The starting design was a 92-residue helical minibinder against signal peptidase II from Stomatobaculum. Every structure and binding effect described here came from computation rather than experiment.

Target sequence: MWYYRLIACLTALDLIGKSAIEGLPDRSFPREMPGGKPVLLLKKFRNRGLPLGFLEKRREVVKYGPLLVECLVLLRLSRLLPKRGRKIEKTALALVLAGGGSNLFDRFFRGYVVDYFSFTPKKLCHLVFNLGDLYIAAGMVVLSATELVRGLRRIGIKGVKH

Starting design: DDKEDREEQAELFQTNLLAFFYLIIKIQSQADQNDDDDDDDKKVAKGLIKLMLIFTLIRLAIKIIAASGGNSPKSKAIVKLVLEIAKDIADD

In silico complex, binder last:
Amino acid sequence: MWYYRLIACLTALDLIGKSAIEGLPDRSFPREMPGGKPVLLLKKFRNRGLPLGFLEKRREVVKYGPLLVECLVLLRLSRLLPKRGRKIEKTALALVLAGGGSNLFDRFFRGYVVDYFSFTPKKLCHLVFNLGDLYIAAGMVVLSATELVRGLRRIGIKGVKH
Amino acid sequence: DDKEDREEQAELFQTNLLAFFYLIIKIQSQADQNDDDDDDDKKVAKGLIKLMLIFTLIRLAIKIIAASGGNSPKSKAIVKLVLEIAKDIADD
Repeated sequence: MWYYRLIACLTALDLIGKSAIEGLPDRSFPREMPGGKPVLLLKKFRNRGLPLGFLEKRREVVKYGPLLVECLVLLRLSRLLPKRGRKIEKTALALVLAGGGSNLFDRFFRGYVVDYFSFTPKKLCHLVFNLGDLYIAAGMVVLSATELVRGLRRIGIKGVKH
Repeated sequence: DDKEDREEQAELFQTNLLAFFYLIIKIQSQADQNDDDDDDDKKVAKGLIKLMLIFTLIRLAIKIIAASGGNSPKSKAIVKLVLEIAKDIADD
């Protein structure tokens, strides 16, 4: 139950942020993040996916592909939940689901994904993200860490072979 | 039994790969959609994608070594190939 509440809260937070950005005039961006410089800029970017040209009516793949992935990850979380422990893995899957869910909502109901911040060095300012992307990245980092720890323990590097 | 644990770890690894590919696709897609054609901006996006790919290949190598116990001739050959690919990406 806790993990489904976590998913819902994180998704709602990102969607609230997206709605607030959509409510401001396009010409008022970019702007500095309140209370924060030089780390983040607020931008407004409507990510419509890759232009496919001849696949105009095949844009449903852009909607339903991520839906299938979201459903697969949800199924994997549901299979993991009854198992004792696994808090780290459960949290990571919840983060991925929350980010994917927020972006999926945008694709189905807005037609594009809202991205609204970038990092301040001019070299990074063309990469625009949303909180959902950070949830996915955080889940990825957590899962990668668990993979490395388990892998290194199985190799028995140093301490196990005494 | 260890069979269920192996299936669980494979599913988690696959989910992690999906998360990696999502982020890579997003970074590449924004670089392609941006009409400002500054070569420095595209270099940053390519650098980030390169680092993510190298990290993924290193994770794969560790998983193969862990699964095989590290001494199978097949596993050593696959790991060597994976690390050579990672090196080629880093040099490019």

Binder helix 1 made most of the contacts. Its acidic beginning paired with the target's R79, K83 and R86, its middle laid F20 and L23 against a hydrophobic patch around target M140, and its far end brought K26 to target D115 and D133. Binder helix 2 ran along the target helix carrying E147, G151 and I155.

## Variant 1: early helix 1

With E4D, Q9D, F13N and Q14W, predicted binding was much weaker. The original residues had contacted target K83, R150, E147 and R76, respectively. The variant could not be placed reliably on the target, so there were no new contacts to explain the loss.

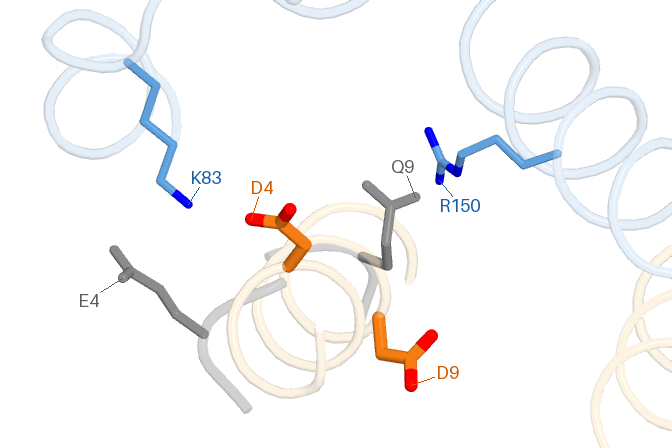
Q9D and E4D near target K83 and R150, with old side chains in gray, new ones in orange and target residues in blue. The close-ups each come from a single predicted structure, whose polar contacts are dashed; the discussion ignores those that don't recur across predictions.

## Variant 2: position 23

L23F alone strengthened predicted binding. The leucine, in helix 1, had rested on target I136, A137 and M140; phenylalanine kept these contacts and also reached target D133. Its larger, flat ring probably filled this mostly hydrophobic patch better. The variant became the current lead.

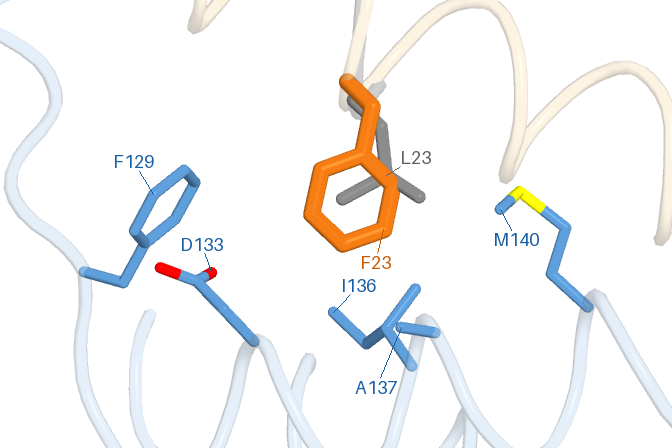
L23F beside target F129, D133, I136, A137 and M140.

## Variant 3: positions 5, 30 and 62

Combining D5K, Q30V and I62L made predicted binding much weaker. Binder D5 had paired with target R86, R150 and R154, so a lysine there may have been repelled. Q30 had hydrogen-bonded to the backbone of target V128, which a valine side chain cannot do, and I62 had covered target G151. No dependable pose emerged to test these ideas.

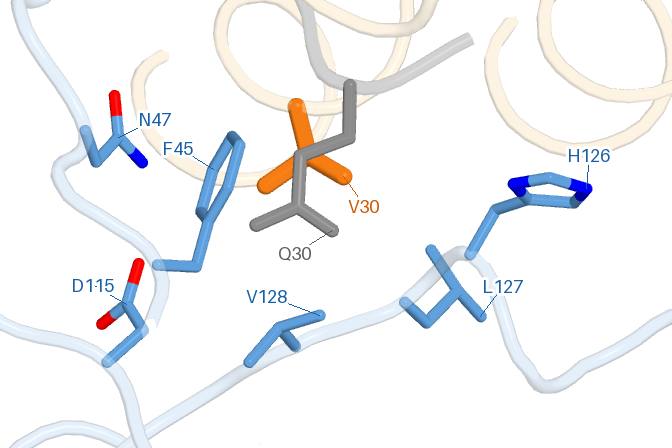
Q30V with target F45, N47, D115 and H126 to V128.

## Variant 4: positions 6, 34 and 63

Predicted binding grew stronger with R6A, N34Q and K63N. In the binder's loop, the longer Q34 hydrogen-bonded to the backbone of target H126, a residue the asparagine had only grazed. On helix 2, N63 bonded to target E147, where the lysine had made no lasting contact. R6A removed a positive charge near target R154. Any of these could have helped, and all three entered the current lead.

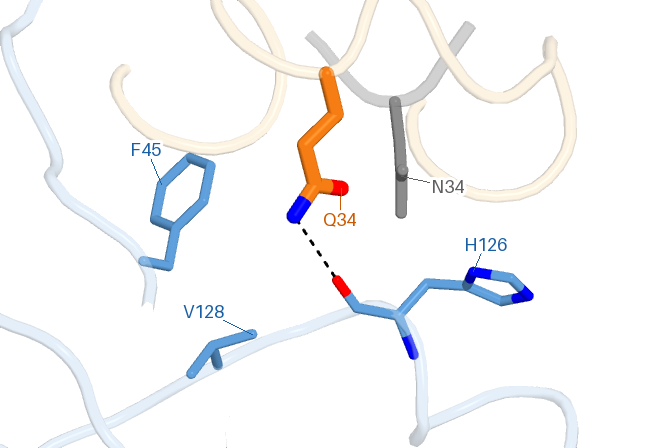
N34Q near target F45, H126 and V128.

## Variant 5: position 66

The single substitution A66W left predicted binding much weaker. Like the alanine, this helix 2 tryptophan touched target G151, R154 and I155, but its backbone hydrogen bond moved from target R154 to K158. Binder N16 also lost its bond to target E147. A glycine lets a neighbouring helix approach closely, and the bulky ring probably disturbed that fit.

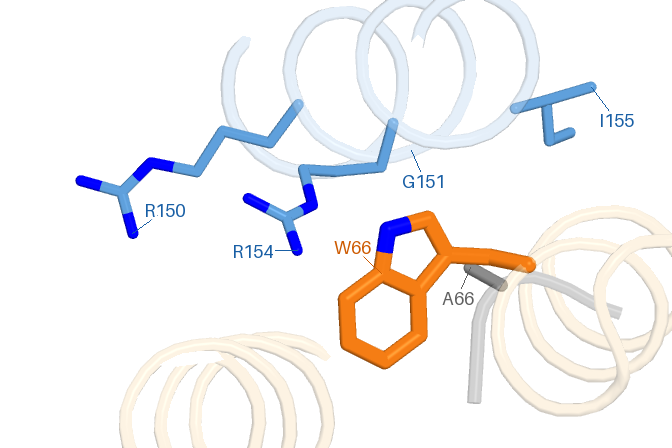
A66W against target R150, G151, R154 and I155.

## Variant 6: positions 8, 19, 32 and 41

E8D, A19L, D32E and D41L left predicted binding about the same. The shorter D8 kept salt bridges to target K83 and R86 but lost R150, while L19 touched target V96 and M140 as alanine had. E32 gained contacts with target L52 and G53, and L41 traded a hydrogen bond to target H126 for added packing on L127. Gains and losses may have cancelled, and none of the substitutions was kept.

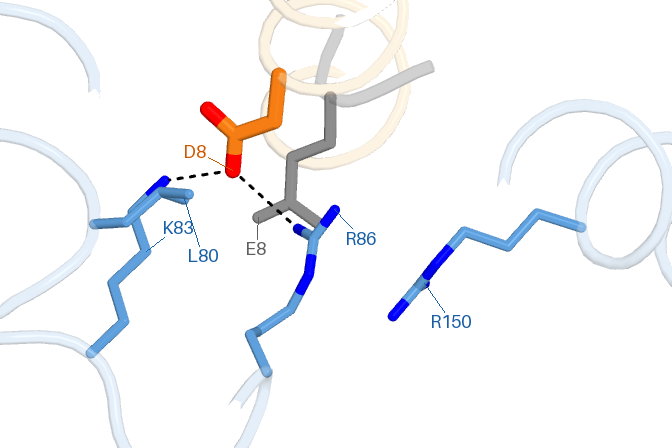
E8D near target L80, K83, R86 and R150.

## Variant 7: positions 13, 55 and 81

Much weaker predicted binding followed F13H, F55H and L81E. H13 stayed against target E147 and added a hydrogen bond, H55 still lay on target S144 and L148, and position 81, in helix 3, made no regular contact before or after. These contacts did not explain the drop.

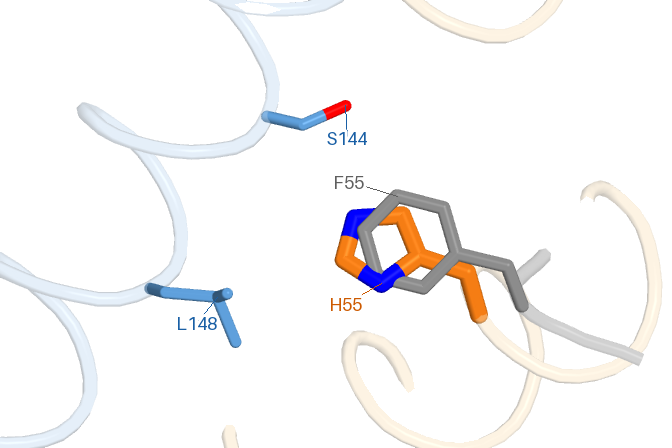
F55H beside target S144 and L148.

## Variant 8: positions 17, 18, 37 and 41

Together, L17Q, L18G, D37H and D41S gave stronger predicted binding. Binder L18 had packed against target V69, L72 and V73, whereas glycine only brushed V69. Nearby, binder F21 gained contact with target G65, so removing bulk may have let helix 1 settle differently. S41 stayed against target H126 without the old hydrogen bond, and positions 17 and 37 remained free of persistent contacts. The individual effects could not be separated, and all four passed into the current lead.

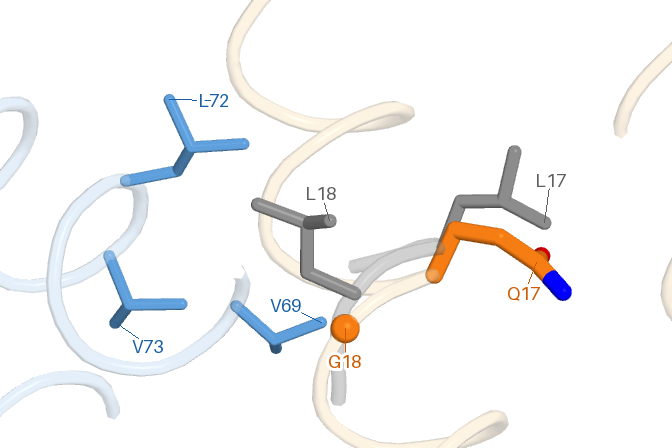
L18G and L17Q near target V69, L72 and V73.

## Variant 9: positions 21, 30, 55 and 65

Predicted binding hardly changed with F21Y, Q30Y, F55M and I65E. Y21 kept a ring on target G65, P66 and V69, and E65 still touched target I155. Y30 replaced hydrogen bonds to target D115 and V128 with one to the H126 backbone. M55 gave up the packing on target S144 and L148, suggesting that it was dispensable. The current lead was retained.

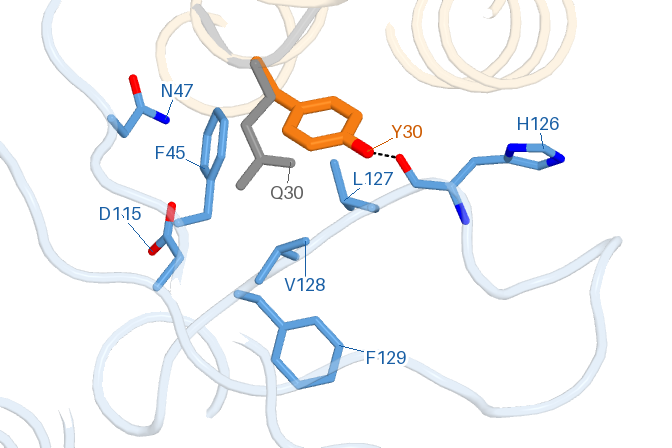
Q30Y among target F45, N47, D115 and H126 to F129.

## Variant 10: positions 23, 28 and 59

F23M, Q28E and R59Y weakened predicted binding sharply. Binder F23 had contacted target F129, D133, I136 and A137, but the flexible methionine reached only I136. Y59 lost the arginine's salt bridge to target E147, and position 28 had no stable partner in either form. Losing the ring was a plausible cause, given variant 2, though the salt bridge may also have mattered.

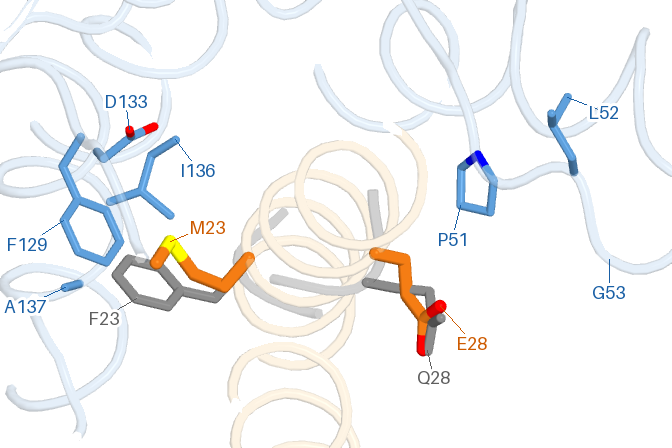
F23M and Q28E with target P51 to G53, F129, D133, I136 and A137.

## Variant 11: positions 33, 59 and 66

With Q33W, R59N and A66Y, predicted binding fell far below that of the current lead. Binder Q33 had hydrogen-bonded to target N47 and the backbone of R48 and G49; tryptophan held none of these contacts. N59 touched target E147 but lacked the charge for a salt bridge. Y66 lost target G151 and I155, and its backbone bond shifted to K158, as with A66W. Each substitution was a possible contributor.

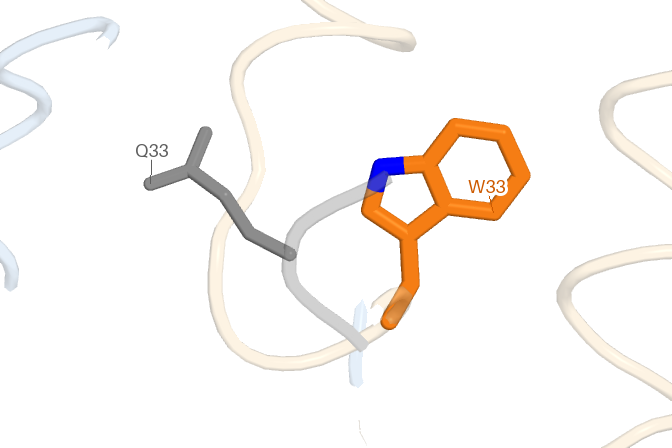
Q33W, with the old binder laid onto the new pose and no target residue close enough to be drawn.

## Variant 12: positions 6, 8 and 69

A6E, E8Q and G69K made little difference to predicted binding and were not adopted. Neutral Q8 exchanged salt bridges with target R76, K83 and R86 for hydrogen bonds to the two arginines, which perhaps compensated. E6 only skimmed target R154, like the alanine, and K69 lost the glycine's faint contact with target K158.

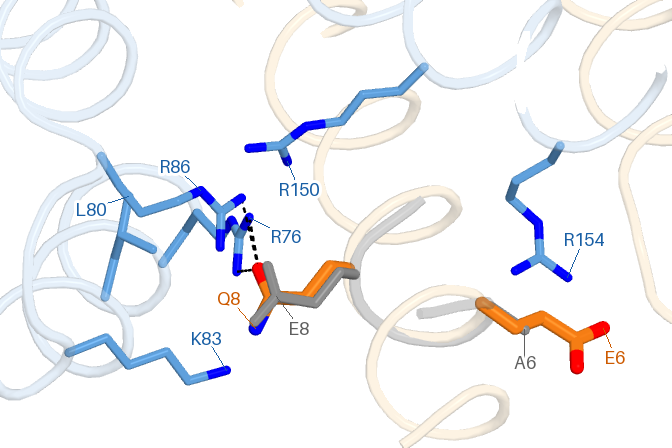
E8Q and A6E near target R76, L80, K83, R86, R150 and R154.

## Variant 13: positions 6, 11 and 30

For A6E, E11L and Q30R, predicted binding was essentially level with the current lead, which stayed in place. E6 was again peripheral. L11 lost salt bridges to target R76 and R79 but still packed against R76. R30, like Y30 earlier, stayed on target F45 and bonded to the H126 backbone in place of D115 and V128, suggesting that this site accepted several long side chains able to hydrogen-bond.

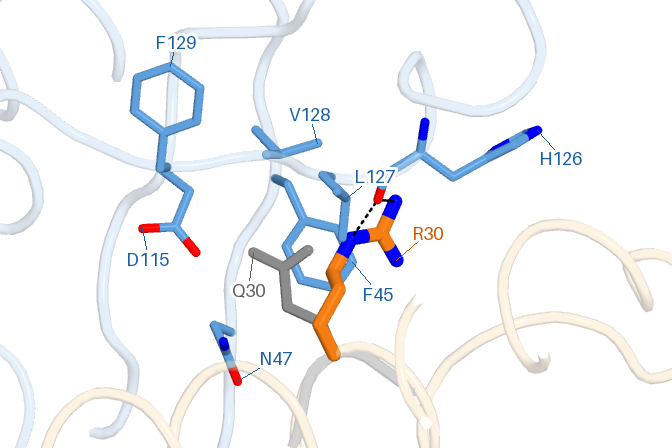
Q30R among target F45, N47, D115 and H126 to F129.

## Variant 14: positions 16, 20 and 55

N16H, F20D and F55Q produced much weaker predicted binding. H16 preserved hydrogen bonds to target S144 and E147, while its packing moved from L143 to M140 and S144. D20 nearly lost target M140, replacing a hydrophobic ring with a charge, which seemed a likely cost. Q55 lost its contacts too, but so had the tolerated M55.

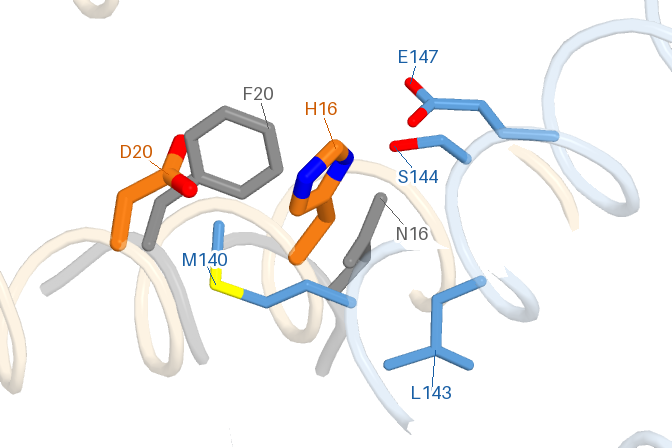
N16H and F20D beside target M140, L143, S144 and E147.

## Variant 15: positions 19, 21 and 33

Predicted binding dropped steeply with A19W, F21Q and Q33D. W19 reached beyond target V96 and M140 to V69, G100 and I136, possibly crowding a site that had accepted leucine. Q21 lost the ring's packing on target G65, P66 and V69. The shorter D33 lost the hydrogen bonds to target N47, R48 and G49 and only grazed F45. No substitution could be singled out.

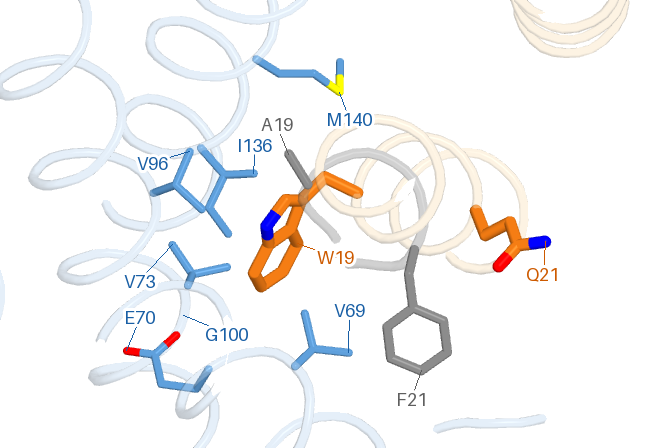
A19W and F21Q with target V69, E70, V73, V96, G100, I136 and M140.

## The final design

Variant 8 was the best overall, carrying R6A, L17Q, L18G, L23F, N34Q, D37H, D41S and K63N. Its interface was modelled with confidence, and its predicted binding was much stronger than the starting design's.

Final design: DDKEDAEEQAELFQTNQGAFFYFIIKIQSQADQQDDHDDDSKKVAKGLIKLMLIFTLIRLAINIIAASGGNSPKSKAIVKLVLEIAKDIADD

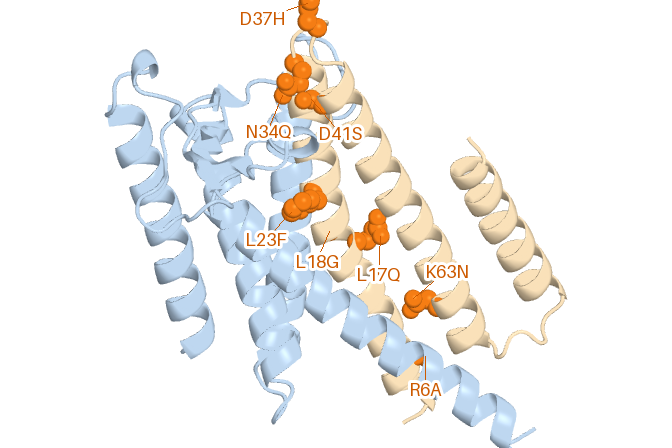
The final complex, with the target in pale blue, the binder in pale orange and side chains that differ from the start as orange spheres.

## What the predictions favored

The clearest preferences, each tested alone, were phenylalanine over leucine at binder position 23, against target I136 and A137, and alanine over tryptophan at 66, against target G151.

Evidence from grouped substitutions was less direct. It favored rings at binder positions 20 and 21, a small or medium hydrophobic residue at 19, glutamine at 33 for the target's N47 loop, and arginine at 59 opposite target E147. Hydrogen-bonding Q34 and N63 and a small residue at 18 accompanied predicted gains. Binder Y22 and K26 also carried the interface but were never varied.

An acidic start to helix 1 suited the target's basic patch, although positions 8 and 11 each tolerated a neutral residue, and 30, 41 and 55 accepted some variety. The predictions argued against bulky rings at 66 and, more tentatively, against tryptophan at 19 or 33, a positive charge at 5 and a negative charge at 20.